A binder for this site on a SnoaL-like domain-containing protein from Rhodoplanes faces a mixed surface. Aromatic and aliphatic side chains lie among charged groups and glycine-rich loops, so covering nonpolar area must be reconciled with finding partners for the polar groups that lose their water.

Target sequence: MVAEPNGGGGRDRGALLQVLTALEVDYWHEVDLHHGREGHGFYVPDGLFVIGDTRMEGRDAVRGFYAWREARGARTARHVVTNFRIDRAGEDEATLRCILLLYAADGEPVLPSLPAIMIADVTSDCVRQDGRWLYRSHVLTPVFMGGVAPTIPPAAEP

Starting minibinder, 63 residues: MSRKLELKELFKKMGLEEMYAALTPKQIADMEEALAKLDEKIAGMPYEERERLGKGLVIAMYV

The two are predicted to dock like this:
Amino acid sequence: MVAEPNGGGGRDRGALLQVLTALEVDYWHEVDLHHGREGHGFYVPDGLFVIGDTRMEGRDAVRGFYAWREARGARTARHVVTNFRIDRAGEDEATLRCILLLYAADGEPVLPSLPAIMIADVTSDCVRQDGRWLYRSHVLTPVFMGGVAPTIPPAAEP
Amino acid sequence: MSRKLELKELFKKMGLEEMYAALTPKQIADMEEALAKLDEKIAGMPYEERERLGKGLVIAMYV
Repeated sequence: MVAEPNGGGGRDRGALLQVLTALEVDYWHEVDLHHGREGHGFYVPDGLFVIGDTRMEGRDAVRGFYAWREARGARTARHVVTNFRIDRAGEDEATLRCILLLYAADGEPVLPSLPAIMIADVTSDCVRQDGRWLYRSHVLTPVFMGGVAPTIPPAAEP
Repeated sequence: MSRKLELKELFKKMGLEEMYAALTPKQIADMEEALAKLDEKIAGMPYEERERLGKGLVIAMYV
């Protein structure tokens, strides 16, 4: 199904963008503020979460990943997503792209400000089921890792 | 002789030595445990393939 170029065309694409953006933002909210405990529910049952070359296939794998993450101890993370665009759209399928900036450190807020530990391209292959949009696949492709180069060499070498 | 994946070497090959140096002993232990489990599961693969998957695991552990 192709969106009509006339009348509400911009509004139709805008409404879809708003809904898919909400999916992505809600997902990272769950991860950042609720330890990702319900993150698996954002996926279809056989949904795929990919980080670089690591694949988590199905809801159980996603649940296990976040359970493992939580068991490591207190961690503060903010997955800042932005630059949203729809790459492809059909009636019950769409691909959302965005940029992810990851800030994270052990401990509880307020923590020292540090460079982003990852900047990634995100490709979200989404499907609509029973009026709800879910991830069929959710792919993070790292672009930058490790933050910015220091202006002065660190003194913490052993 | 089977060459094992080494966490510090993976970070070094990825150009991420400063990230490794910032890890606490607990973080290193947790990551070494995860890497060792992966390496055991894929022990039948050539070292180059195991290294690629190990790098992927390191990235995933930061997300």

Every structure and outcome here reflects how a predictive model sees the interface, and none comes from an experiment. Each variant is made from, and compared with, the best design so far, called the template. Replacements are always in the binder.

## Variant 1: Ile59 to Leu

Replacing Ile59 with Leu in helix 4 leaves the prediction about level, and the starting design remains the template. Neither version is placed reliably on the target, so contacts offer no explanation.

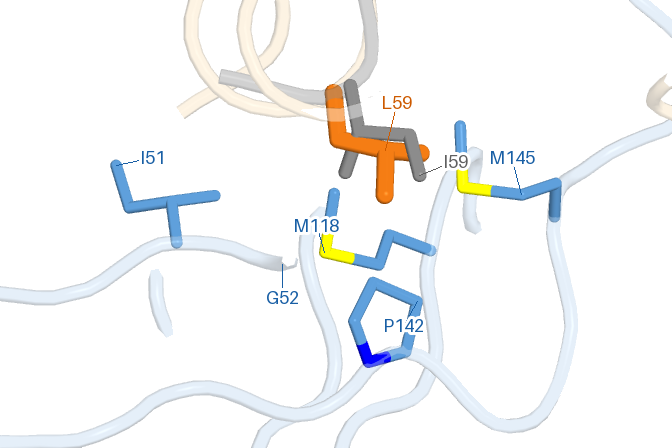
Ile59 to Leu near target Ile51, Met118, Pro142 and Met145, with the old side chain gray, the new one orange and target residues blue. Dashes in these pictures mark polar contacts in a single prediction; the text follows the consensus of the predictions, so the two can differ.

## Variant 2: Glu18 to Arg

Changing Glu18 to Arg in helix 2 makes no appreciable difference and is not kept. The charge is reversed, but the binder's placement stays uncertain.

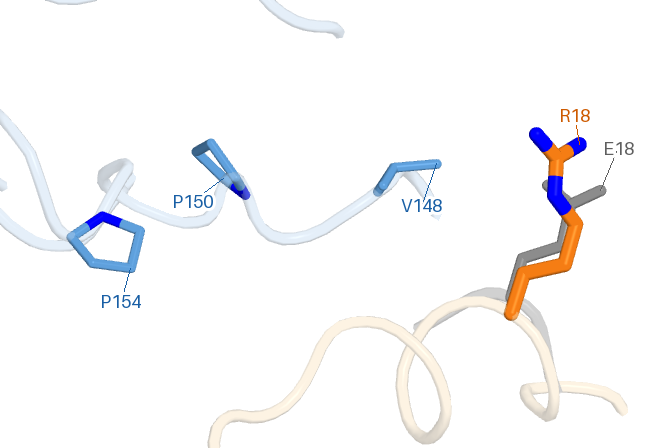
Glu18 to Arg, with target Val148, Pro150 and Pro154.

## Variant 3: Leu16 to Pro

The Leu16 to Pro variant underperforms in silico and is dropped. Proline may disturb helix 2, although neither design has a dependable docking geometry against which to check that idea.

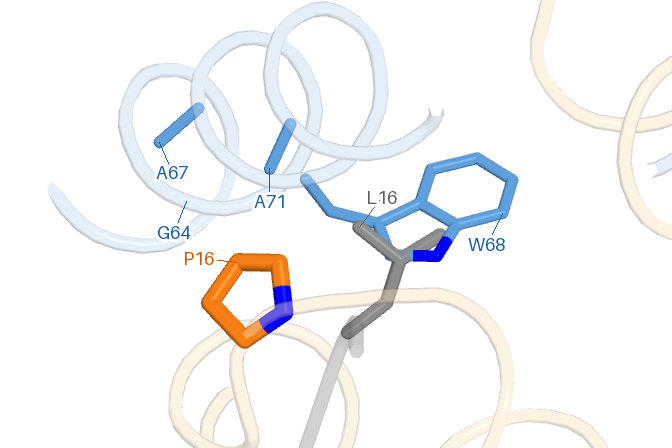
Leu16 to Pro, with the old binder laid onto the new pose near target Ala67, Trp68 and Ala71.

## Variant 4: Gln27 to Ser and Tyr62 to Gln

Together, Gln27 to Ser and Tyr62 to Gln come out far ahead in the prediction, and this variant becomes the template. The binder now takes a defined position. Ser27, in helix 3, hydrogen-bonds to target Arg72 and Asp106, while Gln62, in helix 4, bonds to target Arg75 through both backbone and side chain. These smaller polar residues plausibly suit the charged patch, but their separate contributions are unknown.

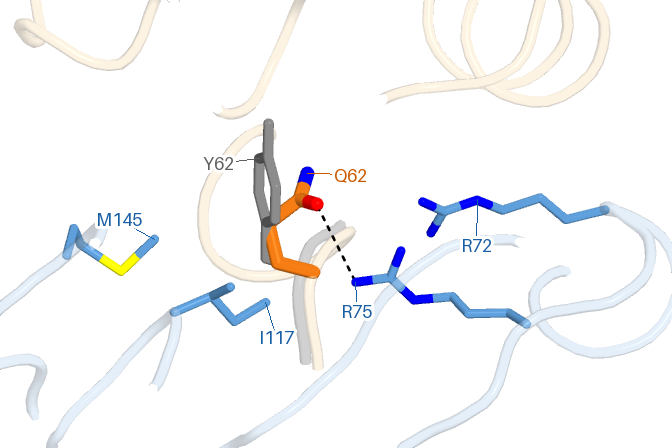
Tyr62 to Gln, with target Arg72, Arg75, Ile117 and Met145.

## Variant 5: Val63 to Tyr

Replacing the C-terminal Val63 with Tyr is expected to hurt greatly, so valine stays. Valine rests against target Trp28, Ile51 and Leu140, and its backbone hydrogen-bonds to target Arg69 and His79. Tyrosine reaches further target residues, including Phe65, Leu102 and Met118, but loses the bond to His79. The bulky ring probably displaces the terminus, at a cost that extra packing does not repay.

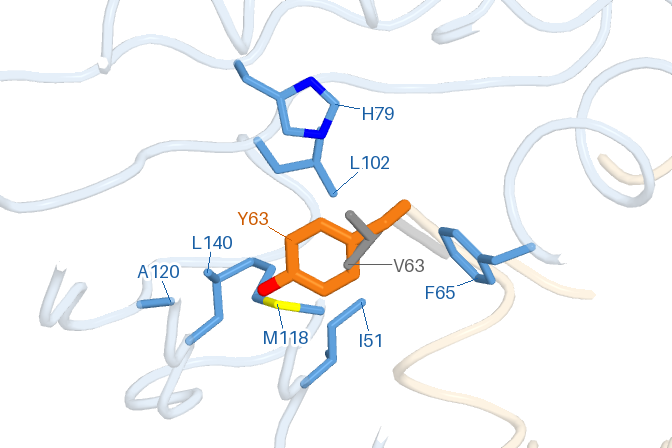
Val63 to Tyr among target Ile51, Phe65, His79, Leu102, Met118 and Leu140.

## Variant 6: Leu16 to Tyr

With Leu16 changed to Tyr, the design roughly ties with the template, which is retained. Leucine contacts target Met145, whereas tyrosine lies against target Ile117 and Gly146 and hydrogen-bonds to their backbones. Contacts elsewhere are both gained and lost, suggesting an even trade.

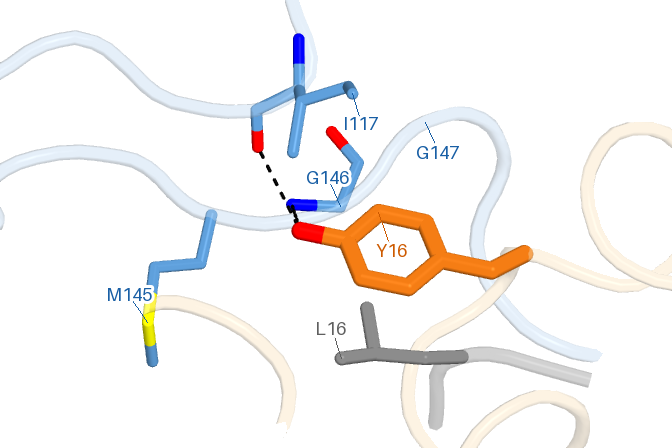
Leu16 to Tyr, with target Ile117, Met145 and Gly146.

## Variant 7: Ala60 to Pro

Ala60 to Pro falls far behind in the prediction and is discarded. Alanine sits against target Ile51 and Thr54; with proline, the binder has no reliable placement. Lacking an amide hydrogen, proline likely distorts helix 4 where it meets the target.

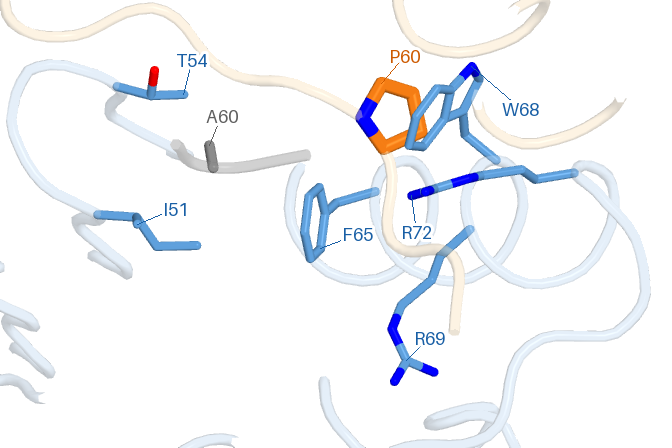
Ala60 to Pro, laid onto the earlier design's pose near target Ile51, Thr54, Phe65 and Trp68.

## Variant 8: Ile59 to Leu

On the current template, Ile59 to Leu underperforms in silico and is not adopted. Leucine keeps isoleucine's contacts with target Pro142 and Met145 and adds target Met118. Other contacts appear too, although binder Ala34 leaves target Trp68. These shifts do not clearly explain the decline.

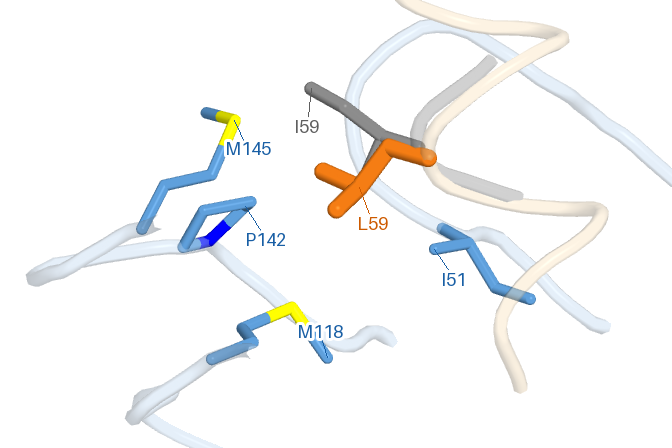
Ile59 to Leu, with target Ile51, Met118, Pro142 and Met145.

## Variant 9: Asp30 to Ala

The Asp30 to Ala variant outperforms the template in silico and takes its place. Aspartate, in helix 3, only grazes target Trp68, Ala71 and Arg72. Alanine settles against Trp68 and Arg72, and binder Lys26 gains contact with target Gly73. Despite the arginine's positive charge, a methyl group appears to suit this spot better than a carboxylate, which is costly to strip of water.

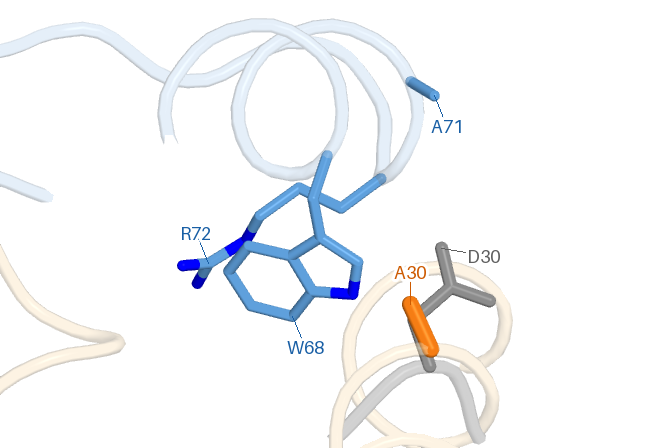
Asp30 to Ala, with target Trp68, Ala71 and Arg72.

## Variant 10: Leu57 to Pro

Exchanging Leu57 for Pro is expected to hurt severely, and the template stands. Leucine makes only glancing contact with target Thr54, yet the variant no longer docks with confidence. Disruption of helix 4 is a likelier cause than the loss of that contact.

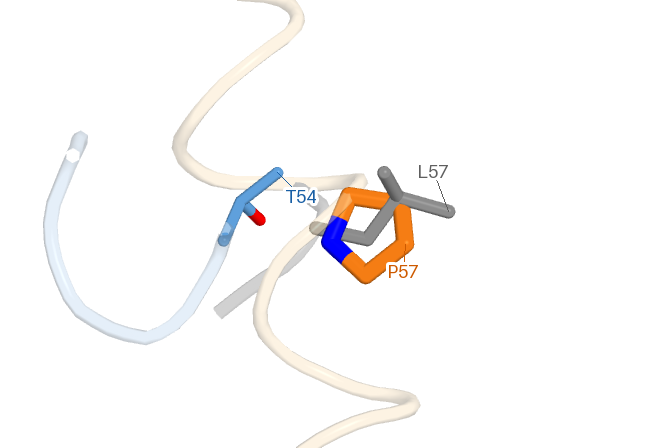
Leu57 to Pro beside target Thr54.

## Variant 11: Met19 to Leu

Met19 to Leu, in helix 2, has little effect on the prediction and is not carried forward. Both side chains contact target Ile117, so either nonpolar group seems adequate. Binder Gln62 loses a hydrogen bond to target Arg75, and binder Val63 loses contact with target Leu140, without evident penalty.

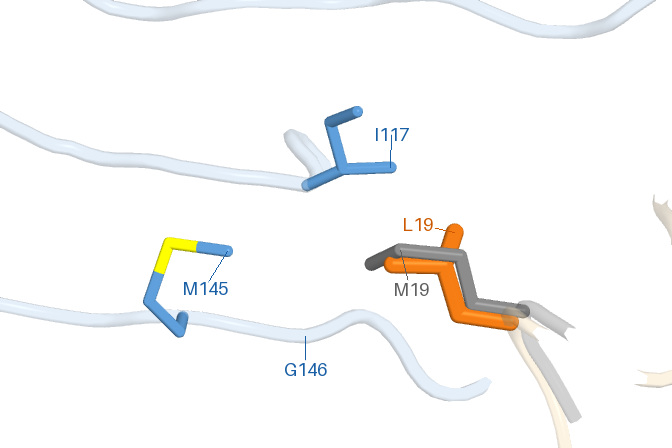
Met19 to Leu, with target Ile117, Met145 and Gly146.

## Variant 12: Val63 to Ala

Shortening Val63 to Ala puts the design behind in the prediction, so valine is kept. The backbone bonds to target Arg69 and His79 survive, but packing against target Trp28, Ile51, His79 and Leu140 disappears. Taken with the tyrosine result, this suggests a pocket that needs filling without crowding.

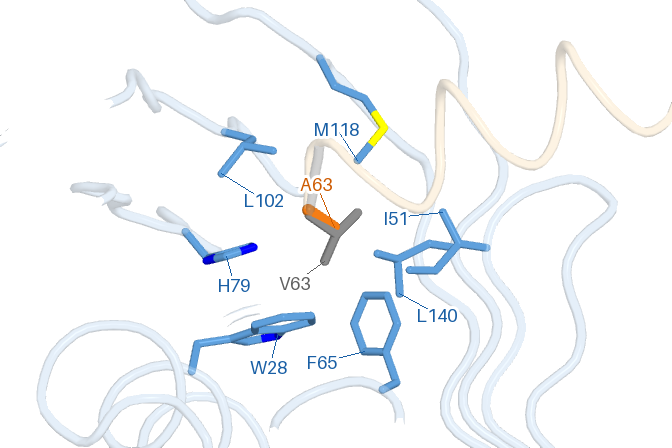
Val63 to Ala among target Trp28, Ile51, His79 and Leu140.

## Variant 13: Met61 to Arg

Met61 to Arg underperforms by a wide margin in silico and is set aside. Methionine, in helix 4, lies against target Trp68, and its backbone bonds to target Arg72. With arginine, the binder's position becomes uncertain, perhaps because a nonpolar contact gives way to a positive charge near the target's own arginines.

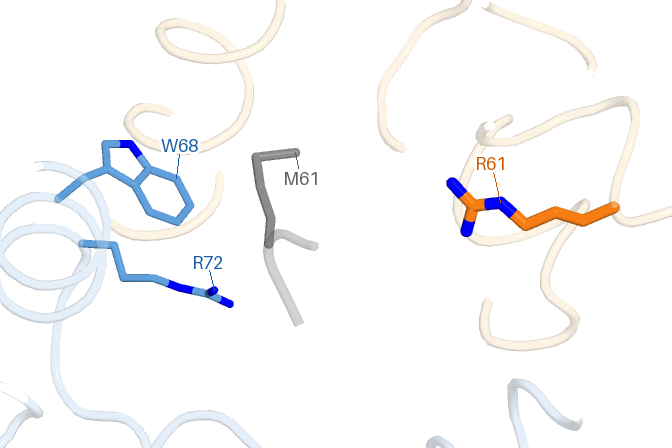
Met61 to Arg, laid onto the earlier design's pose near target Trp68 and Arg72.

## Variant 14: Gly56 to Ser

Replacing Gly56 with Ser is expected to help, and serine joins the template. Glycine offers only a backbone hydrogen bond to target Thr54. Serine keeps it, touches target Asp53, and adds bonds to the Thr54 side chain and the backbone of target Ile51, Asp53 and Thr54. The hydroxyl probably secures helix 4 against this polar stretch, although binder Val63 loses contact with target Leu140.

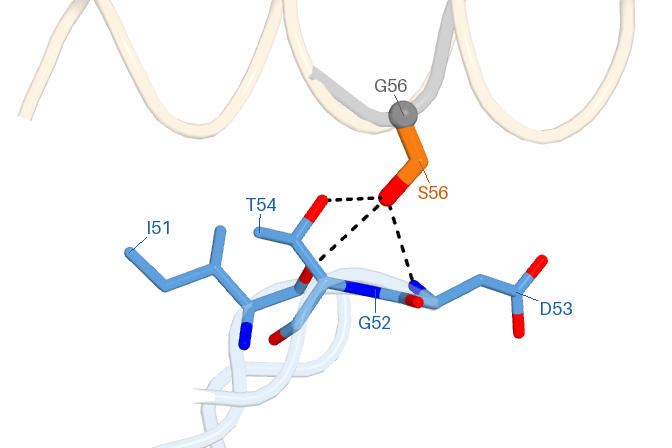
Gly56 to Ser, with target Ile51, Gly52, Asp53 and Thr54.

## Variant 15: Gly15 to Ala

Gly15 to Ala comes out about even, leaving the template unchanged. This loop glycine forms a backbone-to-backbone hydrogen bond with target Val148, while alanine has no persistent target contact. That bond therefore seems to contribute little.

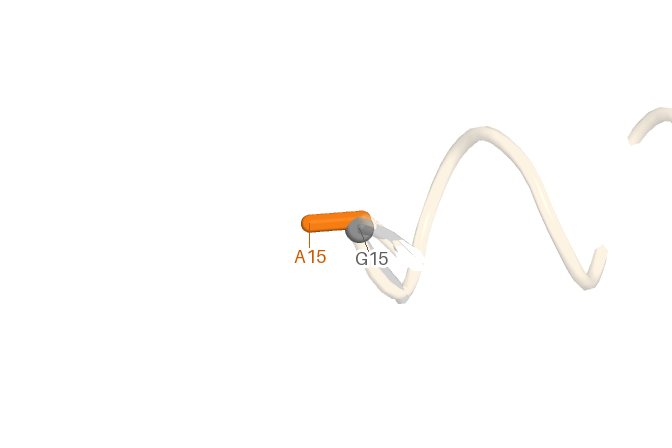
Gly15 to Ala, with no target residue close enough to be drawn.

## Variant 16: Ala30 to Asp

Returning Ala30 to Asp comes out behind in the prediction, so alanine remains. Packing against target Trp68 and Arg72 fades to a light touch, and binder Lys26 leaves target Gly73, although binder Val63 regains target Leu140. The reversal supports the preference inferred from variant 9.

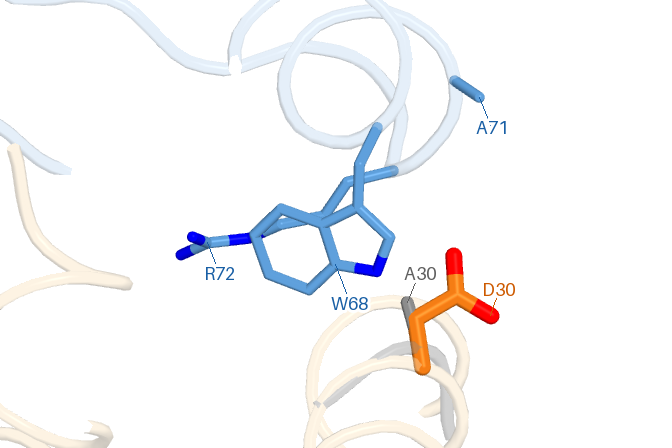
Ala30 to Asp, with target Trp68, Ala71 and Arg72.

## What the predictions favor

The best design is variant 14, which carries Gln27 to Ser, Asp30 to Ala, Gly56 to Ser and Tyr62 to Gln. It far outperforms the starting design in silico, and its interface is predicted with confidence.

Final sequence: MSRKLELKELFKKMGLEEMYAALTPKSIAAMEEALAKLDEKIAGMPYEERERLGKSLVIAMQV

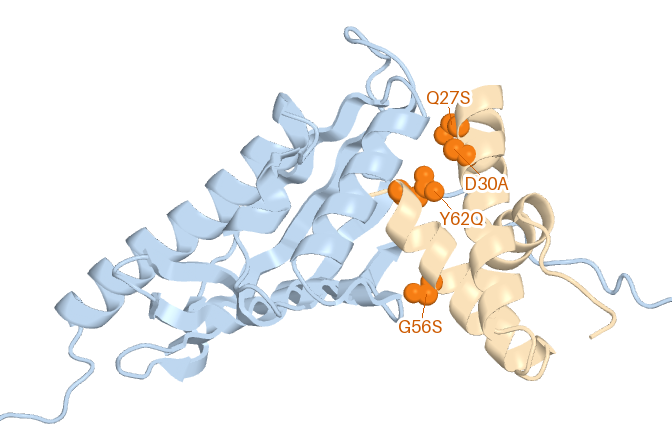
The final complex, with the target pale blue, the binder pale orange and side chains that differ from the start as orange spheres.

The predictions favor an interface carried by helices 3 and 4 and the C-terminus. Binder position 63 calls for a medium nonpolar side chain that fits against target Trp28 and Ile51 while its backbone reaches target Arg69 and His79. Nonpolar residues also suit binder positions 30 and 61, against target Trp68, and position 60, against target Ile51. At binder position 59, facing target Pro142 and Met145, isoleucine is preferred to leucine once the binder is docked.

The favored polar contacts come from neutral side chains: binder Ser56 against target Ile51, Asp53 and Thr54, and binder Ser27 and Gln62, tested only together, against target Arg72, Asp106 and Arg75. Binder positions 15, 16 and 19 tolerate alanine, tyrosine and leucine, respectively, without gain. The predictions disfavor proline at the helical positions tried, aspartate at 30, arginine at 61, and a terminal side chain as large as tyrosine or as small as alanine.